Q: What is the target?

A: It is a DUF3127 domain-containing protein from Flavobacteriia, possibly just one domain of it.

Q: The target sequence is: MKDLLTSIKAQTSNSFSRQFTVTEPKADKTGKLKLWDLLTEIEESTSEPTKQLCSVAPEYEKHRRNVNLDKFSDAHLGDEVEILARFYPSEKRTVKLRLFVRVLKGPKRTKKVARAEYTYEAVHEKQLSKAS

The starting minibinder, 63 residues long, is: DFLFFDGILFELVRIYKNEDNSYTIYFRSGDNTIRIRFYSKQDVKDFLEELGIDYDIDKLAVQ

In silico complex, binder last:
Amino acid sequence: MKDLLTSIKAQTSNSFSRQFTVTEPKADKTGKLKLWDLLTEIEESTSEPTKQLCSVAPEYEKHRRNVNLDKFSDAHLGDEVEILARFYPSEKRTVKLRLFVRVLKGPKRTKKVARAEYTYEAVHEKQLSKAS
Amino acid sequence: DFLFFDGILFELVRIYKNEDNSYTIYFRSGDNTIRIRFYSKQDVKDFLEELGIDYDIDKLAVQ
């Protein structure tokens, strides 16, 4: 059986990058990026990684997803924000994707905004007994 | 109290204050979970206001 991380690397990169600008609709009254919009941008940054995961491991098409987010600081209206996503080694039947969110302040200057970790678990027909 | 996100309706499970004085909000929808850790009380209040959730986090004790 192929190692899942090795299979992902064989088909594409295990690292993904996406940028966006904090626009007026995404900011609150004080000019801060709203947390809901931050979550939305993070989730959108998982789209391509998730497609590639499912292409090499179709059992993840139906999966349980667990998200842990640490919010460290704010991005503000007009900021350029980069989200870097990368797969990391994990246990059998799980895949971890870590996302790093930072404001690009200028040449070689960034501000850490948030870190997210998605743990994807392939779900078979059998239900989790603890949830009931 | 709910978070509608990515086409999924998540239920608020709990909000708690961590030992380092950060706050965690926990949402769940079946087998899917979202946990958000905030290092600012004001950020928690702002988020709850965005969601329309009326919750008094000033009364939380460290867990």
């Amino acid at each position: 059986m192929k190692d899942l991380l090795t299979s992902i690397k064989a088909q594409t990169s295990n690292s993904f990058s996406r940028q966006f600008t904090v626009t007026e609709p995404k900011a609150d009254k004080t000019g801060k990026l709203k947390l809901w919009d931050l979550l939305t941008e993070i989730e959108e940054s998982t789209s391509e990684p998730t497609k590639q995961l499912c292409s090499v491991a179709p059992e993840y098409e139906k999966h349980r997803r667990n998200v842990n987010l640490d919010k460290f600081s704010d991005a503000h209206l007009g900021d350029e924000v980069e989200i870097l996503a990368r797969f990391y080694p994990s246990e059998k039947r799980t895949v971890k994707l870590r996302l790093f969110v930072r404001v690009l302040k200028g040449p070689k200057r960034t501000k850490k905004v948030a870190r997210a970790e998605y743990t994807y678990e392939a779900v078979h027909e059998k239900q989790l007994s603890k949830a009931s | 109290d709910f978070l509608f996100f990515d086409g999924i309706l998540f239920e608020l499970v709990r909000i708690y204050k961590n030992e380092d004085n950060s706050y965690t909000i926990y949402f769940r929808s079946g087998d899917n979970t979202i946990r958000i850790r905030f290092y600012s009380k004001q950020d928690v209040k702002d988020f709850l206001e965005e969601l329309g959730i009326d919750y008094d986090i000033d009364k939380l004790a460290v867990q």

Where do they meet?

A: Binder strand 4 pairs with the target strand running from R64 to K71. Beside it, a target helix presents L35, W36, L39, T40 and E43 to the binder. Every structure and binding outcome here is predicted, not measured.

Q: Call the best design so far the parent. Does L3Y damage its interface?

A: No, binding is predicted to hold. In binder strand 1, leucine and tyrosine alike only graze target W36, so the larger ring seems to add little. The parent stays.

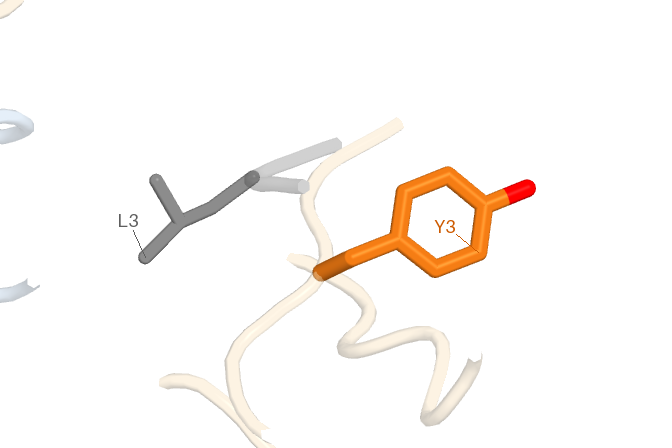
L3Y is shown with the old binder laid onto the new pose, old side chain gray and new orange; target residues, blue in close-ups, are too distant to appear here. The close-ups each come from a single predicted structure, whose polar contacts are dashed; the description keeps to bonds found in a majority of the models.

Q: Does the D6E+R37K+F38Y mutant bind more or less avidly than the parent?

A: Far less avidly, by prediction. Binder loop residue 6 loses its salt bridge to target R65. In strand 4, K37 keeps the arginine's contacts, but Y38 loses target L35 while still touching K71. Either loss could matter.

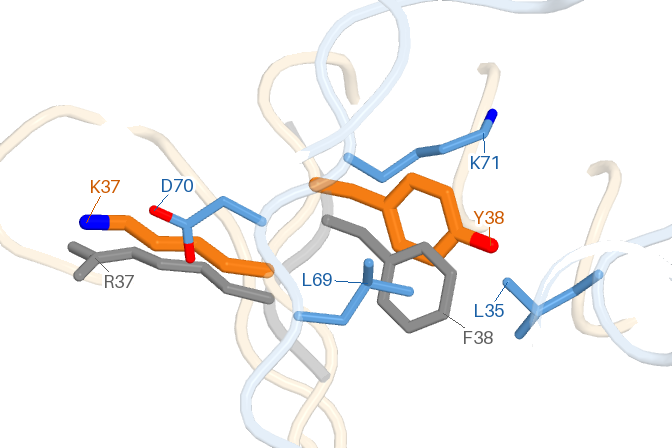
R37K+F38Y is shown with target L35, L69, D70 and K71.

Q: Is I36L a gain-of-affinity substitution?

A: No, predicted affinity is about unchanged, and it is not kept. This strand 4 isoleucine lies against target L35, L39 and L69. Leucine retains the latter two, apparently enough for this hydrophobic patch.

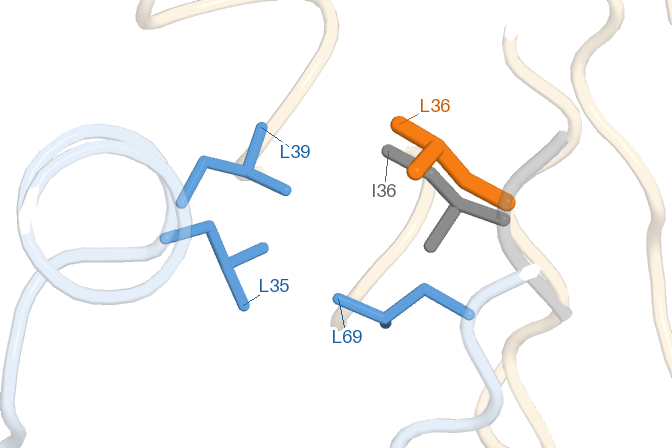
I36L is shown with target L35, L39 and L69.

Q: Does F5Y+D31E+D43F sacrifice binding strength?

A: Yes, much of the predicted strength goes. In binder strand 1, Y5 leaves target T40 but adds hydrogen bonds to L39, E43 and Y118. Loop residue E31 stays against target R64. In helix 1, F43 trades a salt bridge with target K71 for packing along K71 to D74. With so many contacts gained, the drop has no clear explanation.

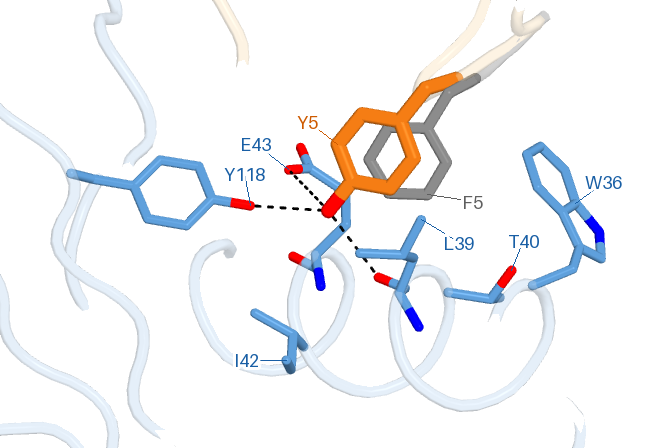
F5Y is shown with target residues including L39, T40, E43 and Y118.

Q: Does F5K+D6E+D43K strengthen the binder's hold?

A: No, modelled binding weakens. Binder F5 rests on target L39, T40 and E43, whereas lysine merely brushes E44. Binder E6 has no steady partner, losing the bridge to target R65. A new bridge from binder K43 to target D74 apparently cannot compensate.

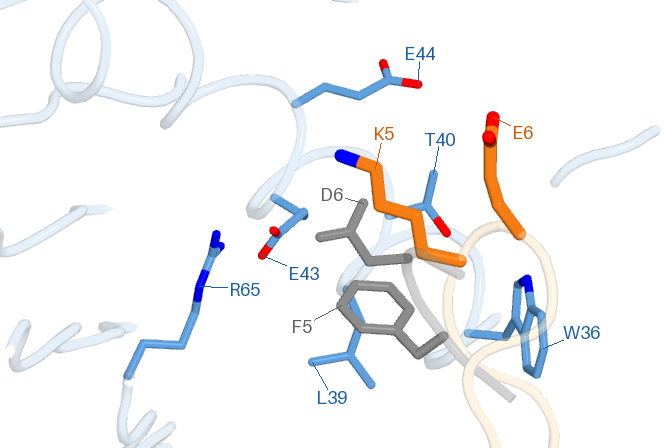
F5K+D6E is shown with target residues including L39, E43, E44 and R65.

Q: Is I36Y+F38H+D46N likely to hurt the interaction?

A: Yes, it is predicted to hurt badly. The mutant cannot be placed reliably, so its contacts are unknown. In the parent, I36 and F38 both cover target L35, and more polar rings may suit that surface poorly. D46N, in helix 1, removes a charge near target D28.

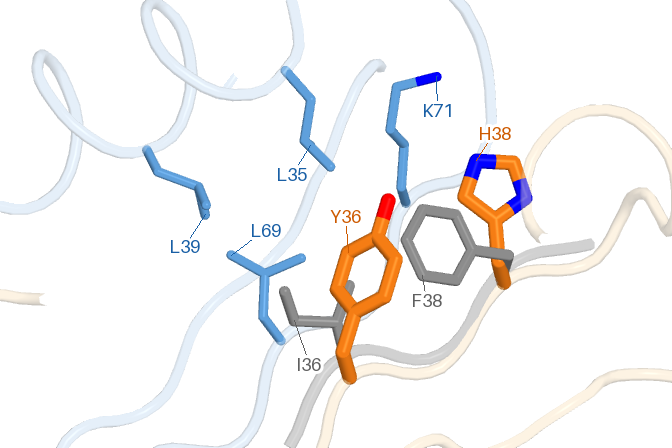
I36Y+F38H is shown with target L35, L39, L69 and K71.

Q: Does N32R+R35T+Y39F damage the interface?

A: No, binding is predicted to benefit, and this mutant becomes the parent. In binder strand 4, residue 32 moves its hydrogen bond from the backbone of target R65 to that of H63, while T35 keeps the strand pairing. In the next loop, F39 loses a hydrogen bond to target D70 but still lies against D70 and F72. Binder R37 gains a salt bridge to that aspartate, which may help, though no single substitution can be credited.

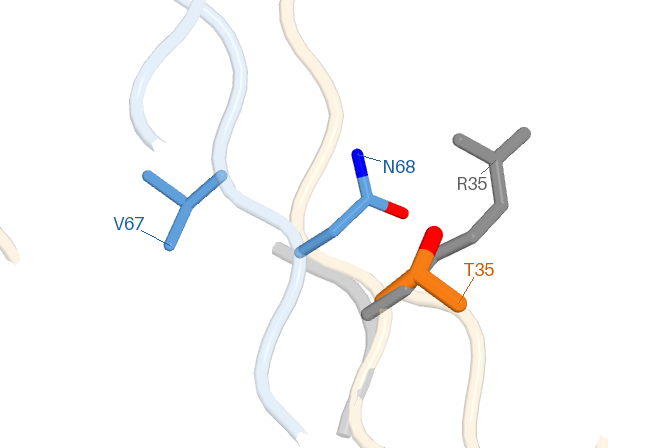
R35T is shown with target V67 and N68.

Q: Does T33Y+R37Y+F39V bind more or less avidly than this parent?

A: Much less avidly, in the prediction. In strand 4, Y33 swaps a side-chain hydrogen bond with target N66 for packing, and Y37 loses the bridge to target D70. Binder V39 gains a backbone bond to target K71 but also leaves D70. A looser grip around that aspartate is a plausible cause.

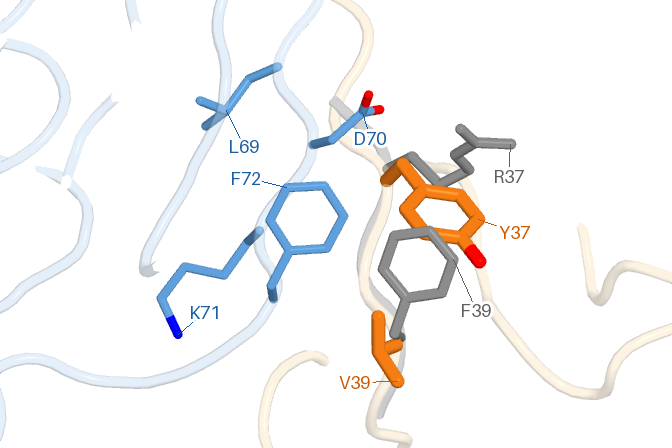
R37Y+F39V is shown with target L69, D70, K71 and F72.

Q: Does D6S+I34E+T35V gain affinity?

A: No, computed affinity falls steeply. Binder S6 loses its contacts, including the bridge to target R65. In strand 4, E34 leaves target V67, and V35 pairs with V67 but no longer L69. A charge facing a hydrophobic valine may be loosening the paired strands.

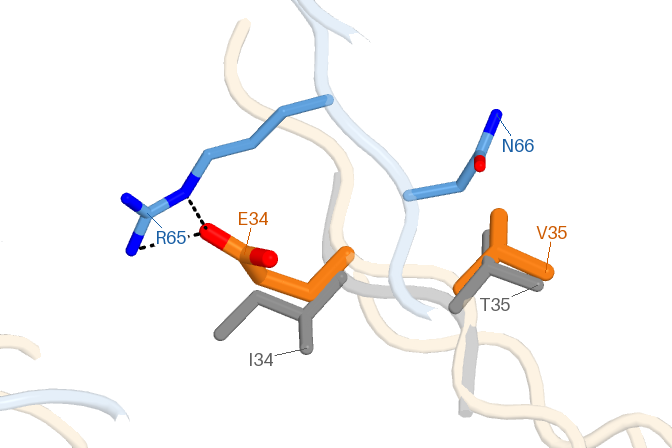
I34E+T35V is shown with target R65 and N66, the old binder laid onto the new pose.

Q: Does F5H+R32T+F39Y sacrifice strength?

A: Yes, the predicted loss is large. Binder residue 5 moves from target L39 and E43 to W36 and T40. T32 gives up target H63 and rests on R65, while Y39 regains its hydrogen bond to target D70. Binder D6 also loses its bridge to target R65. The effects cannot be separated here.

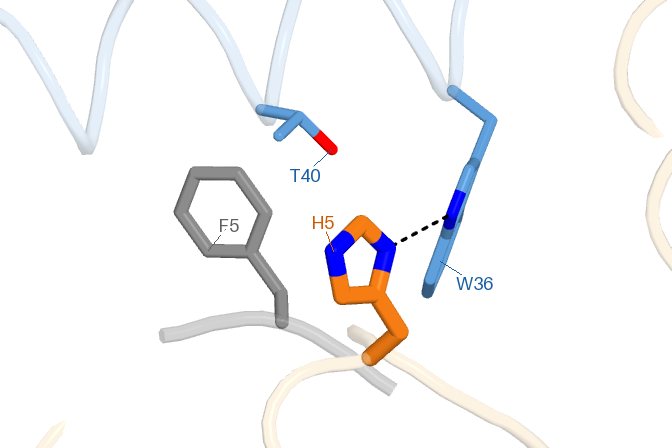
F5H is shown with target W36 and T40, the old binder laid onto the new pose.

Q: Does F5H+I34V+T35R tighten the hold?

A: No, binding is expected to weaken. Binder H5 touches target T40 instead of L39 and E43. The smaller V34 still meets target V67, and R35 keeps the strand pairing. Binder D6 loses its bridge to target R65 as R32 gains one to target E43, so the contacts give no clear cause.

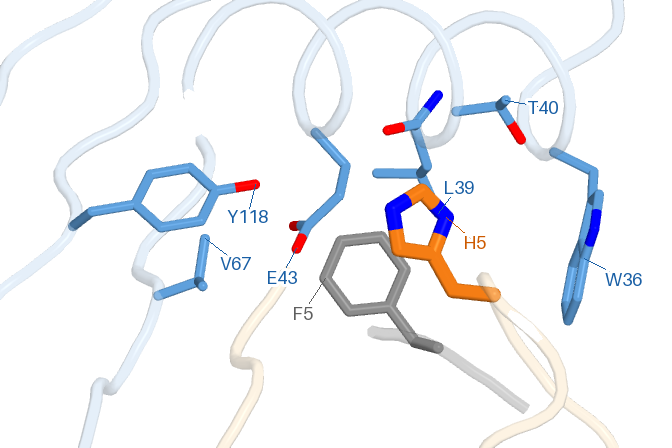
F5H is shown with target residues including W36, L39, T40 and E43.

Q: Is F38Y alone likely to hurt?

A: Yes, predicted binding suffers. The ring again keeps target K71 and loses L35, suggesting that a hydroxyl fits poorly beside that leucine. Binder I34 also slips off target V67, and binder D43 loses its bridge to target K71.

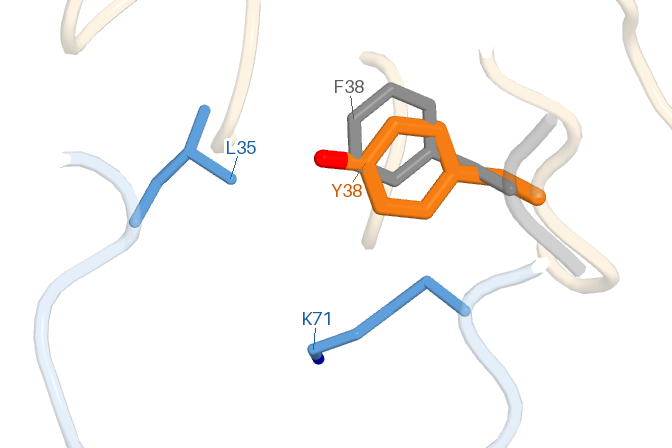
F38Y is shown with target L35 and K71.

Q: Does D31K damage the interface?

A: No, modelled binding holds, and the parent stays. The binder's aspartate only skims target N66, so there seems little to lose. Lysine sits near the like charge of target R64 at no evident cost.

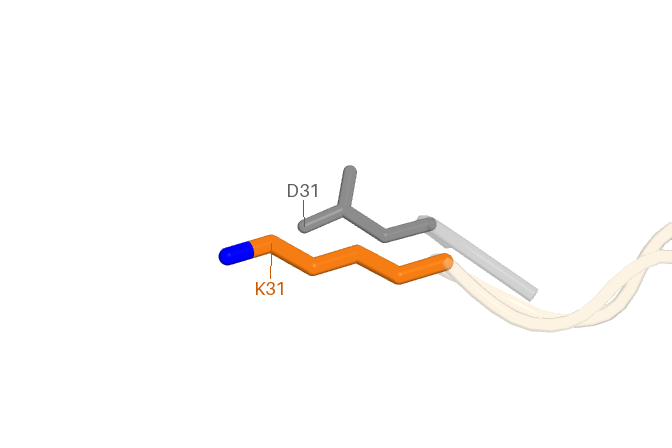
D31K is shown with no target residue near enough to draw.

Q: Does the T33I mutant bind more or less avidly?

A: About equally, by prediction, so it is not carried forward. Isoleucine loses the side-chain hydrogen bond to target N66 but keeps the backbone bonds to N66 and V67. The threonine hydroxyl appears dispensable.

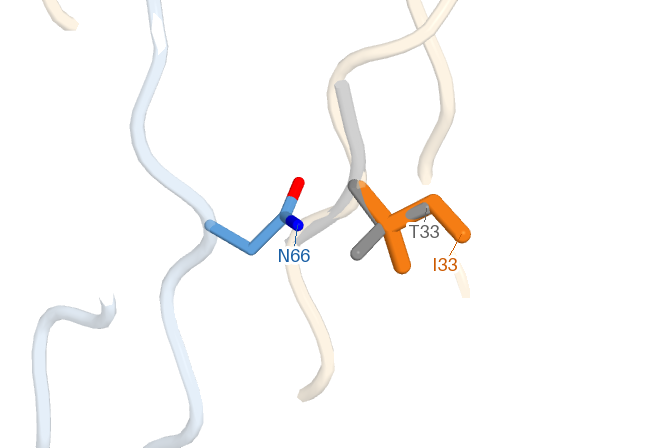
T33I is shown with target N66.

Q: Is F5H alone a gain-of-affinity substitution?

A: Yes, predicted affinity improves, making this the parent. Where phenylalanine meets target L39 and E43, histidine meets the more polar set T40, E43 and E44. Binder F4 takes over target L39, F2 settles against target W36, and the L3 backbone hydrogen-bonds to that tryptophan. This broader engagement of strand 1 may outweigh losing the bridge from binder D6 to target R65. The earlier F5H mutants presumably suffer from their accompanying substitutions.

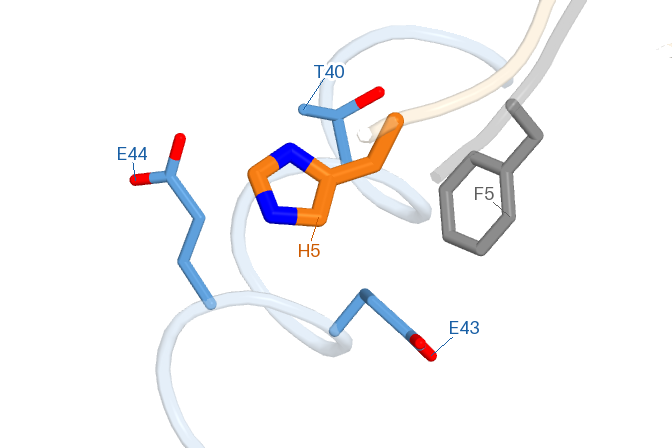
F5H is shown with target T40, E43 and E44, the old binder laid onto the new pose.

Q: Does R32V sacrifice binding strength?

A: Yes, predicted strength drops sharply. In this parent, binder R32 forms a salt bridge with target E43. Valine, short and uncharged, lies against target R65 instead, and binder F4 loses target T40 and E43. The arginine seems to help anchor the binder to the helix.

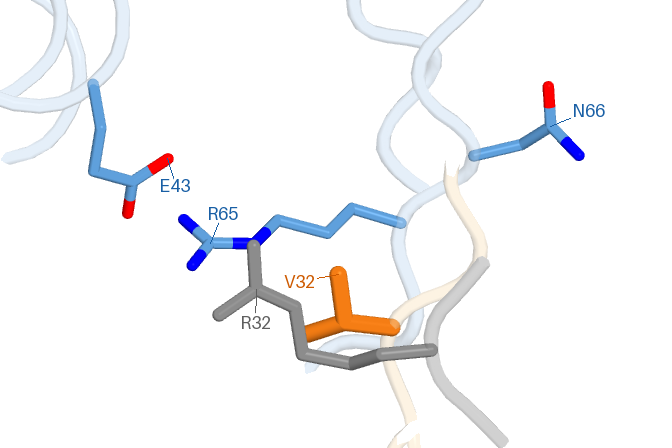
R32V is shown with target E43, R65 and N66.

Q: Does Y26I+R32V+D43S strengthen the hold?

A: No, computed binding is weaker. V32 again forfeits the bridge to target E43. Binder residue 26, in strand 3, has no steady target contact either way. S43 removes a like charge near target D74, which might explain the milder drop than with R32V alone, though it is not isolated.

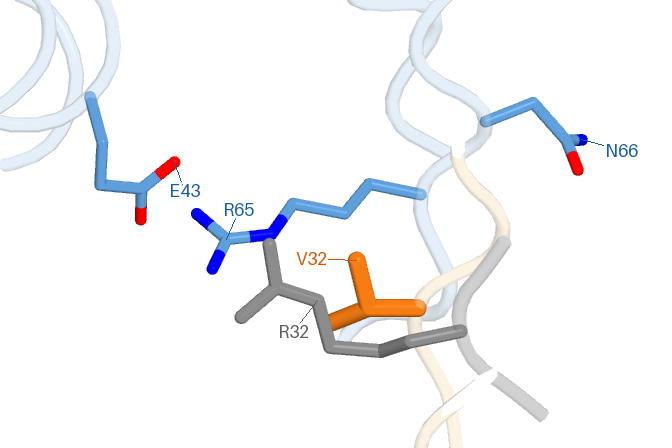
R32V is shown with target E43, R65 and N66.

Q: Is D31Q+R32Q+F39W likely to hurt the interaction?

A: Yes, the predicted harm is large. The neutral glutamines stay near target R64 and R65, but the salt bridges from binder D31 to target R64 and from R32 to target E43 disappear. Bulky W39 only grazes target D70 and F72, where phenylalanine packs. Each change could contribute.

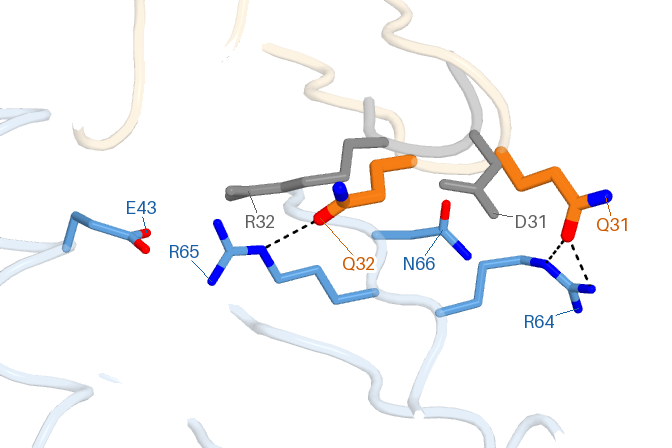
D31Q+R32Q is shown with target E43, R64, R65 and N66.

Q: Does F2I+T35I+F47Y damage the interface?

A: Yes, modelled binding suffers greatly. Binder I35 keeps the threonine's contacts, but I2 in strand 1 and Y47 in helix 1 both lose target W36. The tyrosine instead hydrogen-bonds to target K71 and D74, while still touching L35. Uncovering the tryptophan is a likely cost.

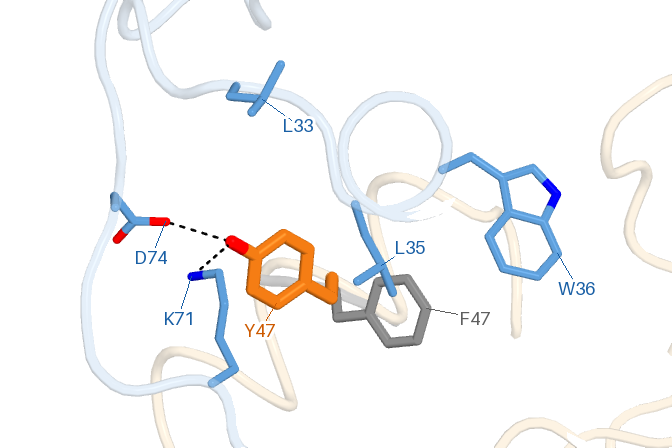
F47Y is shown with target L33, L35, W36, K71 and D74.

Q: Which design is best overall?

A: The one carrying F5H+N32R+R35T+Y39F. It is predicted to bind far better than the start, with a confidently modelled interface.

Its sequence is: DFLFHDGILFELVRIYKNEDNSYTIYFRSGDRTITIRFFSKQDVKDFLEELGIDYDIDKLAVQ

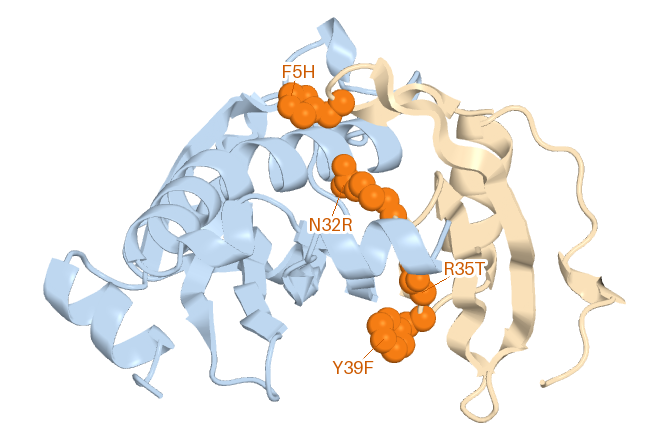
The whole final complex is shown with the target pale blue, the binder pale orange and the side chains changed from the start as orange spheres.

Q: What does this target want from a binder?

A: The predictions favor a paired strand with hydrophobic packing beside it. Binder positions 33, 35 and 37 bond through their backbones to target V67, L69 and K71, and position 33 accepts threonine or isoleucine. Binder I34, I36 and F38 cover target V67, L39 and L35. Leucine is tolerated at 36 in the starting design, but tyrosine at 38 is unfavorable even alone.

Along the target helix, they favor phenylalanines at binder positions 2, 4, 27 and 47 around W36, histidine at 5 beside target T40, E43 and E44, and arginine at 32 to pair with target E43. Near the other end of the strand, binder R37 and F39 hold target D70 and F72.

They argue against replacing R32 with a shorter, neutral residue. Less certainly, since these come only in combinations, they disfavor a charge at binder position 34, tyrosine at 36, 37 or 47, and valine or tryptophan at 39. Extra hydrogen bonds do not reliably make up for lost packing or salt bridges.